Redesigning a minibinder against a helix-turn-helix protein

The target was a helix-turn-helix DNA binding domain protein from unclassified Caudoviricetes, or possibly one domain of it: MSKPRMFTGRILRAAMALTNVTQKELAHAGSISVSSVKIMCSHANSDMLFGKRGGQSHTDMLDFLESLGVVVGADRVIYTKGNPPRFDNVDYMSLADQIVDQYALGNKADAAHLMSGLSAEGSATVTTYLCERMKPHDVRRLFTIVSFL

The starting design was a 64-residue minibinder: MSDEERDDEEFLRILERYYRLVREIEEAGLSPYEVRRRRLALAARLFAALQAVAERAARRARRR

Folding the sequences together gives this model.
Amino acid sequence: MSKPRMFTGRILRAAMALTNVTQKELAHAGSISVSSVKIMCSHANSDMLFGKRGGQSHTDMLDFLESLGVVVGADRVIYTKGNPPRFDNVDYMSLADQIVDQYALGNKADAAHLMSGLSAEGSATVTTYLCERMKPHDVRRLFTIVSFL
Amino acid sequence: MSDEERDDEEFLRILERYYRLVREIEEAGLSPYEVRRRRLALAARLFAALQAVAERAARRARRR
């Protein structure tokens, strides 16, 4: 279990502004209500220190923000260059599992169609999961089927 | 050696290179941000390389 990560409302607002993250997106990342995020971000709580008791929701929020190009400390935010692309809503690990399941059932065309329409980042990410879960021969055959589409 | 076997061997070499480079990144003592950025770049290169092998195989199949 990692140590709790502390932050103030001022720090949270700064990190969100630097990453262009909305309150709804942050609430989703932390599996908490938008109202909870709004309260933490309010000007009345600019100096209030959150995270003292530690919580997976707060860790998840900060991890999400840091995945987008900041480092969040207790009393500062350090913006890093080269922000990664924002995540889309697709759960790529779940999608990779569905592809593997369809392929294993013999539904190879269905597996290939699940890969279609992904962004460049999505395709790359799903590919890494497929390579971890399937034999190389099967991944190659799947990619060949995709090339016919 | 068949075309399919040759393609499988090329696929395997691409994967082995990818995993070696990932290991080097993870062992380099980089920040979590730099690790993520470099892993994403490697993933993109992996996808492109595998796609190229697959596209070549698909072209051969269409000619036959």

The site lay mainly on the target's C-terminal helices, from Ala120 to Phe148. The binder's first helix met target Cys131, Pro136 and Val139, and set acidic side chains beside His137 and Arg140. Its second helix ran past target Ala124, Thr127, Phe143 and Phe148.

All structures and effects on binding came from a computational model, and none was measured. Each design was made from the template, meaning the best design up to that point.

Design 1. L12E, F47S and E55R together underperformed the starting design in silico. Binder Phe47, on the second helix, had rested against target Ser123, Ala124 and Phe143. Serine reached Ala124 and Thr127 but lost Phe143, which binder Gln51 picked up. Binder Glu12 settled against target Pro136, while Arg55 gave up a faint contact with target Ser147. Losing the aromatic packing may have hurt, but the three replacements were not separated.

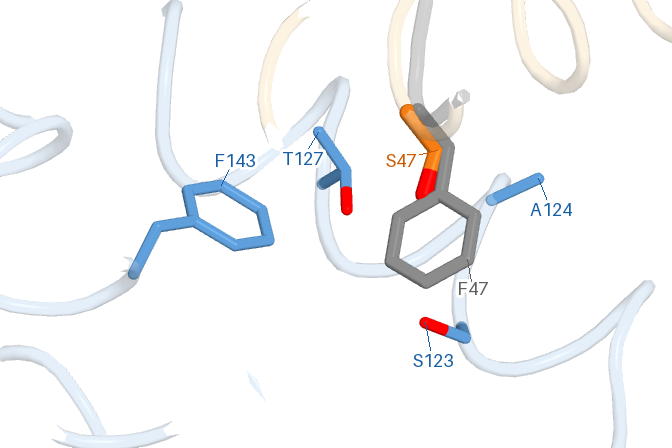
The binder's F47S replacement, with the old side chain in gray, the new one in orange, and target Ser123, Ala124, Thr127 and Phe143 in blue. Dashes in these pictures mark polar contacts in a single prediction; the text goes by what most predictions agree on, which may be fewer bonds.

Design 2. The second-helix pair R36V and E55D was predicted to destabilize the complex. Binder Arg36 had lain against target Phe87, whereas the much shorter valine found no lasting partner. Binder Asp55 gained a hydrogen bond to target Ser147, which glutamate had only grazed. That bond perhaps failed to make up for the lost packing, and the starting design remained the template.

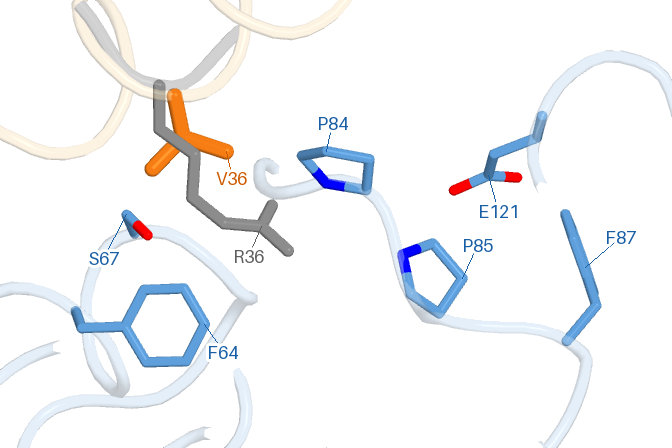
R36V on the binder, shown with target residues including Pro84, Pro85, Phe87 and Glu121.

Design 3. On its own, L12A left predicted stability about the same. The leucine, on the binder's first helix, had only skimmed target Pro136, and alanine made no consistent contact. There was apparently little to lose here, and the template stayed as it was.

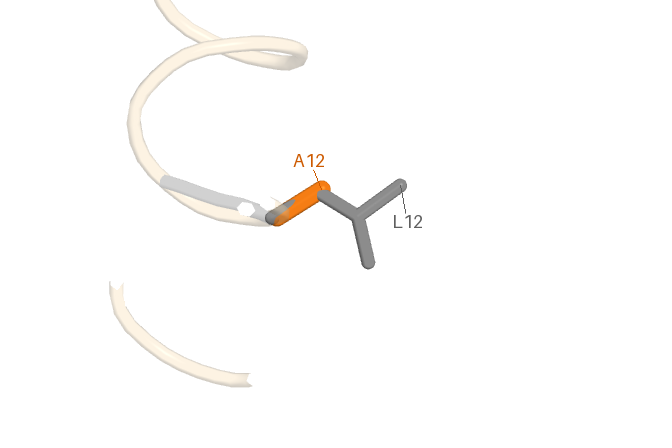
L12A, with the old binder laid onto the new pose and no target residue near enough to draw.

Design 4. F11V was predicted to stabilize the complex. On the binder's first helix, Phe11 had leaned on target Val139 and Arg140, while valine sat against Pro136 and Arg140. Elsewhere, binder Leu46 gained contact with target Thr128, and binder Glu4 lost its salt bridge to target Arg140. The smaller hydrophobic side chain may have let the helices seat more comfortably. This design became the template.

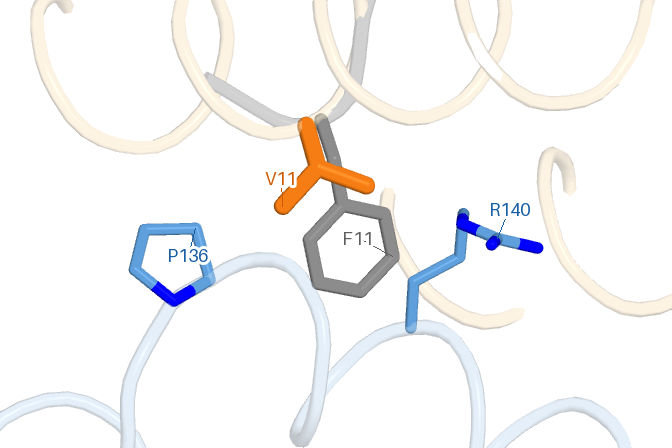
F11V beside target Pro136 and Arg140, with the old binder laid onto the new pose.

Design 5. Combining E4Q, Q51N and E55H gave a design that underperformed in silico and was set aside. Binder position 4 still only brushed target Arg140, and Asn51 kept glutamine's contact with target Phe143. Binder His55 lost a marginal contact with target Ser147. These small shifts did not clearly explain the result.

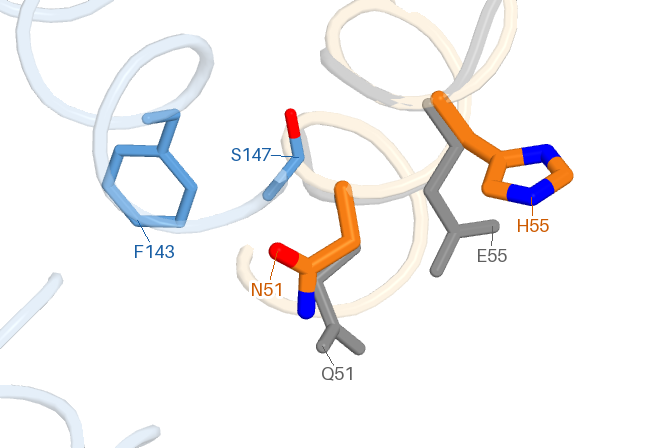
The binder's Q51N and E55H replacements, with target Phe143 and Ser147.

Design 6. L46N was predicted to destabilize the complex severely. Leu46, in the middle of the binder's second helix, had nestled against target Thr127 and Thr128. With asparagine, the binder could not be placed reliably, so its contacts were unknown. Threonine offers a methyl group for nonpolar packing, and a polar amide probably suited that sheltered surface poorly. The template kept its leucine.

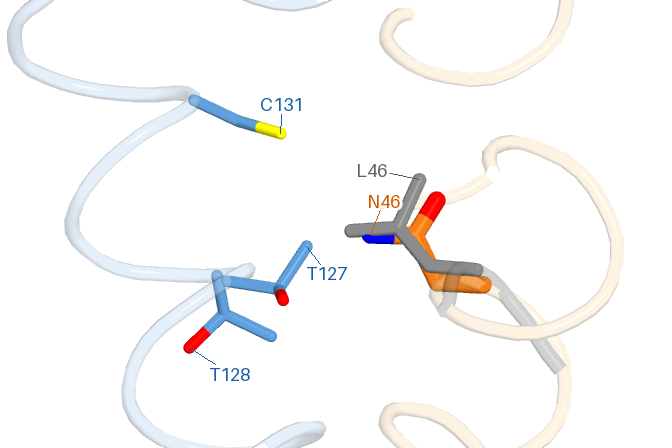
L46N on the binder, with target Thr127, Thr128 and Cys131.

Design 7. A57G made no appreciable difference in silico. The alanine, toward the end of the binder's second helix, had made glancing contact with target Thr144, and glycine had no regular partner. The methyl group seemed to contribute little, and the replacement was not kept.

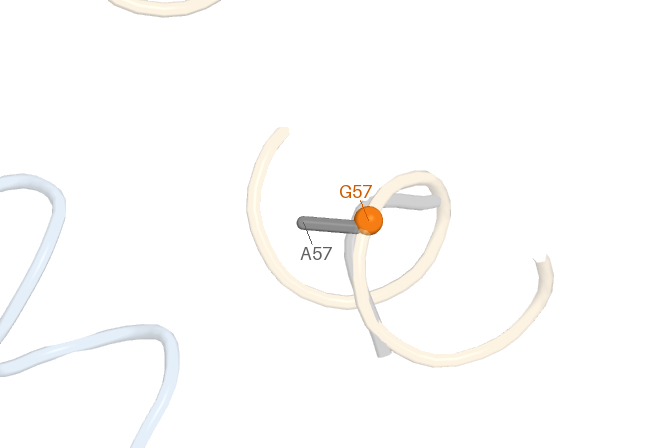
A57G, with the old binder laid onto the new pose and no target residue within drawing distance.

Design 8. With F47H, the design performed about as well as the template in silico. Binder His47 preserved phenylalanine's contacts with target Ser123, Ala124 and Phe143, and added Thr127. Histidine is more polar but still has a flat aromatic ring, which may have been enough for this partly polar patch. The template was unchanged.

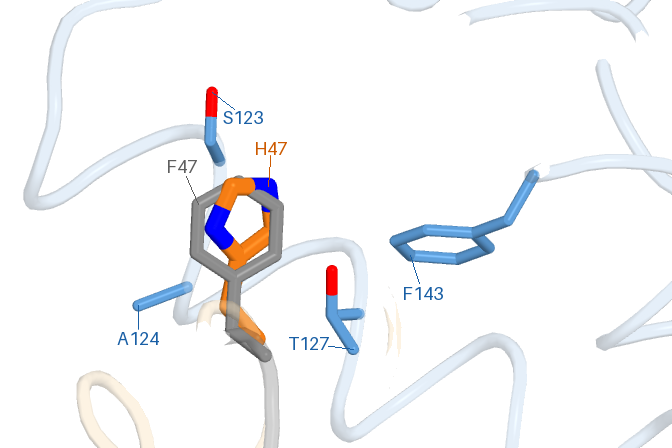
F47H on the binder, among target Ser123, Ala124, Thr127 and Phe143.

Design 9. A61M was predicted to be roughly neutral. Near the binder's C-terminus, both alanine and methionine touched target Phe148. Binder Glu4 also regained its salt bridge to target Arg140. Neither the longer side chain nor that ion pair brought an evident benefit, so the template retained Ala61.

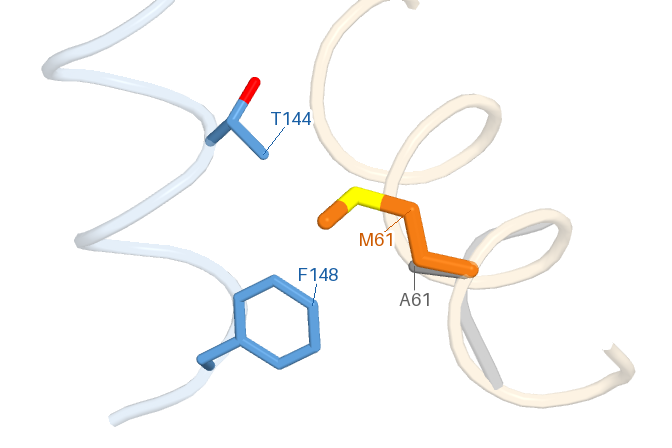
The binder's A61M replacement near target Thr144 and Phe148.

Design 10. A43P with A57L underperformed by a wide margin in silico. Binder Ala43 had fitted against target Ala124, and binder Ala57 had just reached target Thr144. The new design had no trustworthy docked arrangement and was dropped. Proline lacks the backbone amide hydrogen that a helix relies on, making it a likely culprit in mid-helix, although crowding by Leu57 could not be excluded.

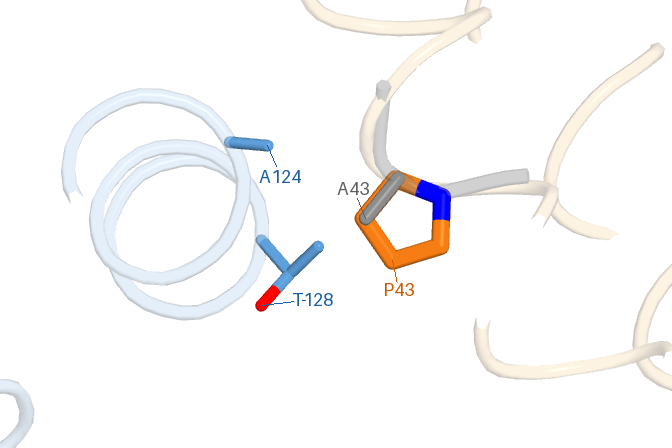
A43P on the binder, with target Ala124 and Thr128.

Design 11. L40M with A54G outperformed the template in silico. Binder position 40 stayed at the fringe, trading light contacts with target Arg86 and Thr125 for equally light ones with Ala124 and Thr125. Binder Ala54 had pressed against target Phe143, whereas glycine only grazed Phe143, Thr144 and Ser147. The gains appeared elsewhere on the second helix: Phe47 reached target Thr127, Leu50 reached target Val139, and Glu55 formed a backbone hydrogen bond with target Ser147. Removing a methyl group may have let the helix lie closer, but neither replacement was tested alone. Both entered the template.

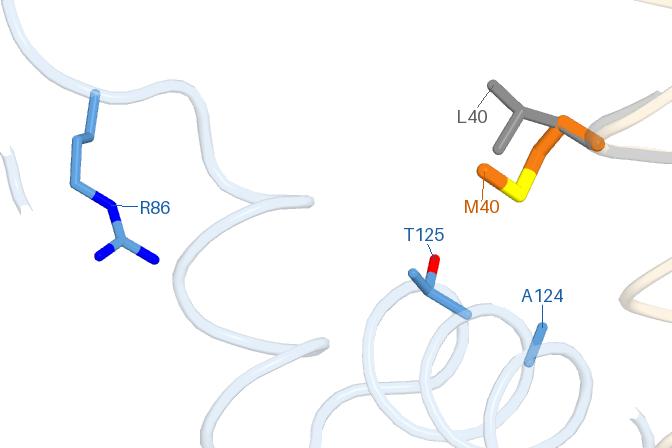
The binder's L40M replacement, with target Arg86, Ala124 and Thr125.

Design 12. Together, L12A, L15I and A44K were predicted to stabilize the complex. Binder Ala44 had hardly reached target Ala124, but lysine extended along target Glu121 and formed a salt bridge with it. Binder Ala12 kept leucine's contact with target Pro136, while Ile15 held target Cys131 and let go of Pro136. Binder Val11, Tyr18 and Met40 gained contacts with target Val139, Thr128 and Glu121, respectively, and binder Asp8 lost some packing against target Arg140. The new charge pair offered a plausible explanation, especially as L12A had been neutral on an earlier template, but L15I may also have mattered. All three were carried forward.

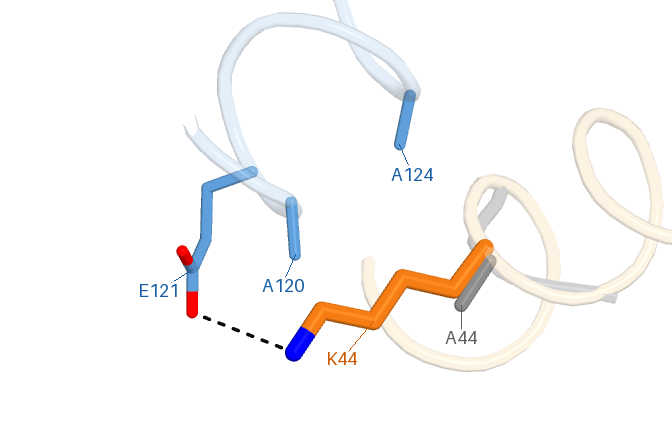
A44K with target Ala120, Glu121 and Ala124, the old binder laid onto the new pose.

Design 13. S2T and Y33G had essentially no predicted effect and were not adopted. Binder position 2 lay in the N-terminal loop and position 33 near the start of the second helix, and neither engaged the target consistently before or after. Tyr33 had touched target Lys81 in the starting design, but that contact was already absent from the template.

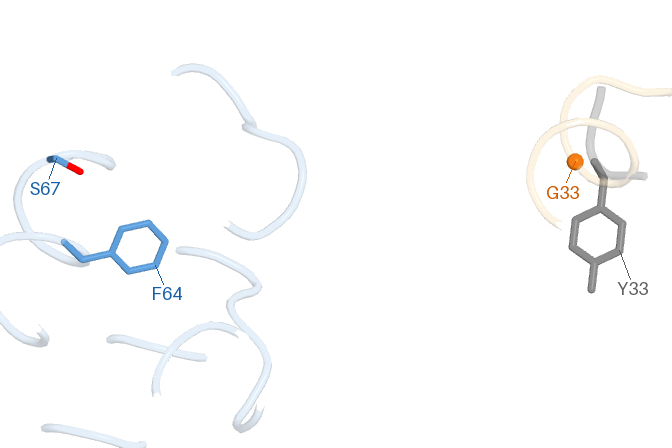
Y33G on the binder, with target Phe64 and Ser67.

Design 14. The combination of D8T, L50K and R62K was predicted to destabilize the complex greatly. Binder Asp8 had formed a hydrogen bond to target His137 and a salt bridge to Arg140. Binder Leu50 had covered target Val139 and Phe143, and binder Arg62 had lain along target Phe148 while hydrogen bonding to the backbone of Ser147. No dependable placement emerged for the new design, and the template stood. Putting a charge into the hydrophobic patch was probably costly, but losing the acid or the arginine could also have contributed.

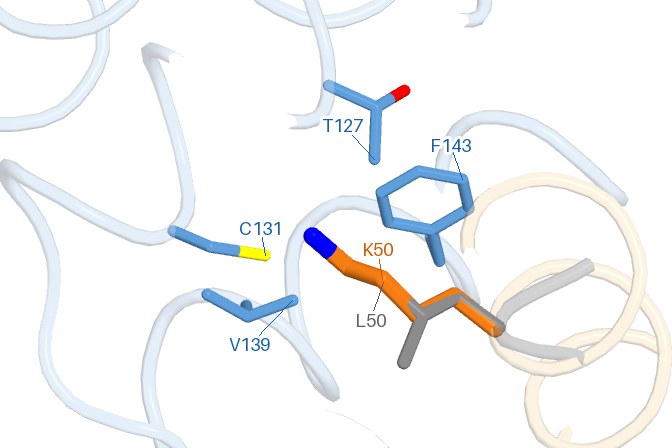
L50K with target Thr127, Cys131, Val139 and Phe143, the variant laid onto the earlier design's pose.

Design 15. P32Q came out about level with the template in silico and was not retained. At the start of the binder's second helix, neither proline nor glutamine made persistent contact with the target, which fitted the lack of change.

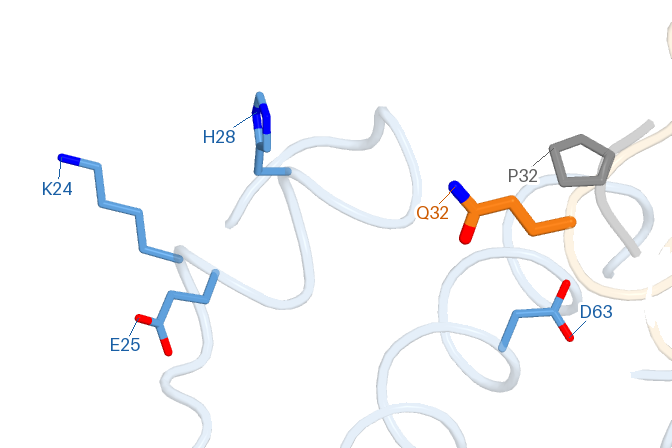
The binder's P32Q replacement, with target Lys24, Glu25, His28 and Asp63.

Design 16. Pairing D7G with P32R left predicted stability much as it was. Binder Asp7 had rested against target Arg140 without a salt bridge, and glycine kept only a trace of that contact. Binder Arg32, like proline, found no stable partner. Asp7 therefore looked dispensable in this setting, though neither replacement was taken up.

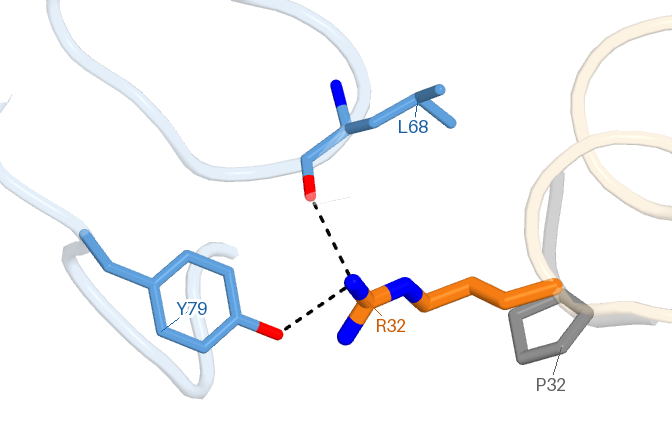
P32R with target Leu68 and Tyr79, the old binder laid onto the new pose.

Design 17. F47H, now made on the updated template, was again about neutral in silico. Histidine and phenylalanine both contacted target Ser123, Thr127 and Phe143, supporting the inference that either ring could fill this space. The binder kept Phe47.

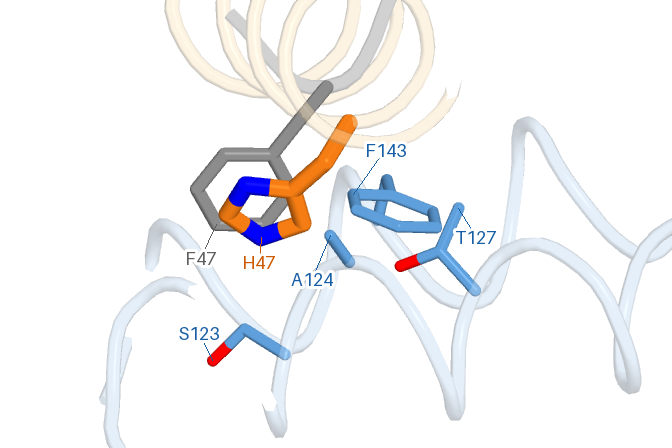
F47H on the binder, shown with target Ser123, Ala124, Thr127 and Phe143.

The best design overall was design 12, which carried F11V, L12A, L15I, L40M, A44K and A54G. It far outperformed the starting design in silico, and its interface was predicted with confidence.

Its sequence was: MSDEERDDEEVARIIERYYRLVREIEEAGLSPYEVRRRRMALAKRLFAALQAVGERAARRARRR

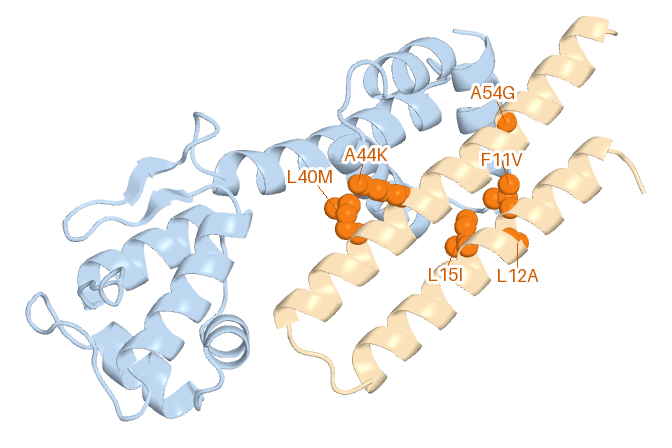
The whole final complex, with the target in pale blue, the binder in pale orange and the side chains that differ from the start as orange spheres.

Against this target, the predictions favored a largely nonpolar center on the binder's second helix. Leu46, against target Thr127, Thr128 and Cys131, had the clearest support from a single replacement. Around it, the best design placed a small Ala43 against target Ala124 and a hydrophobic Leu50 over target Val139 and Phe143. Binder position 47 accepted either phenylalanine or histidine. On the first helix, valine was preferred to phenylalanine at position 11, facing target Pro136, Val139 and Arg140.

Around that center, the favored design paired binder Asp8 with target His137 and Arg140, binder Lys44 with target Glu121, and binder Arg62 with target Ser147 and Phe148. It also had a minimal Gly54 and a branched Ile15, the latter against target Cys131. These positions were changed only in combinations, so their individual worth remained an inference. Binder positions 2, 7, 12, 32, 33 and 61 tolerated at least one alternative.

The predictions argued most directly against a polar amide at binder position 46. With less certainty, they also disfavored proline at 43, serine at 47, a charge at 50, and giving up the polar contacts at 8 and 62.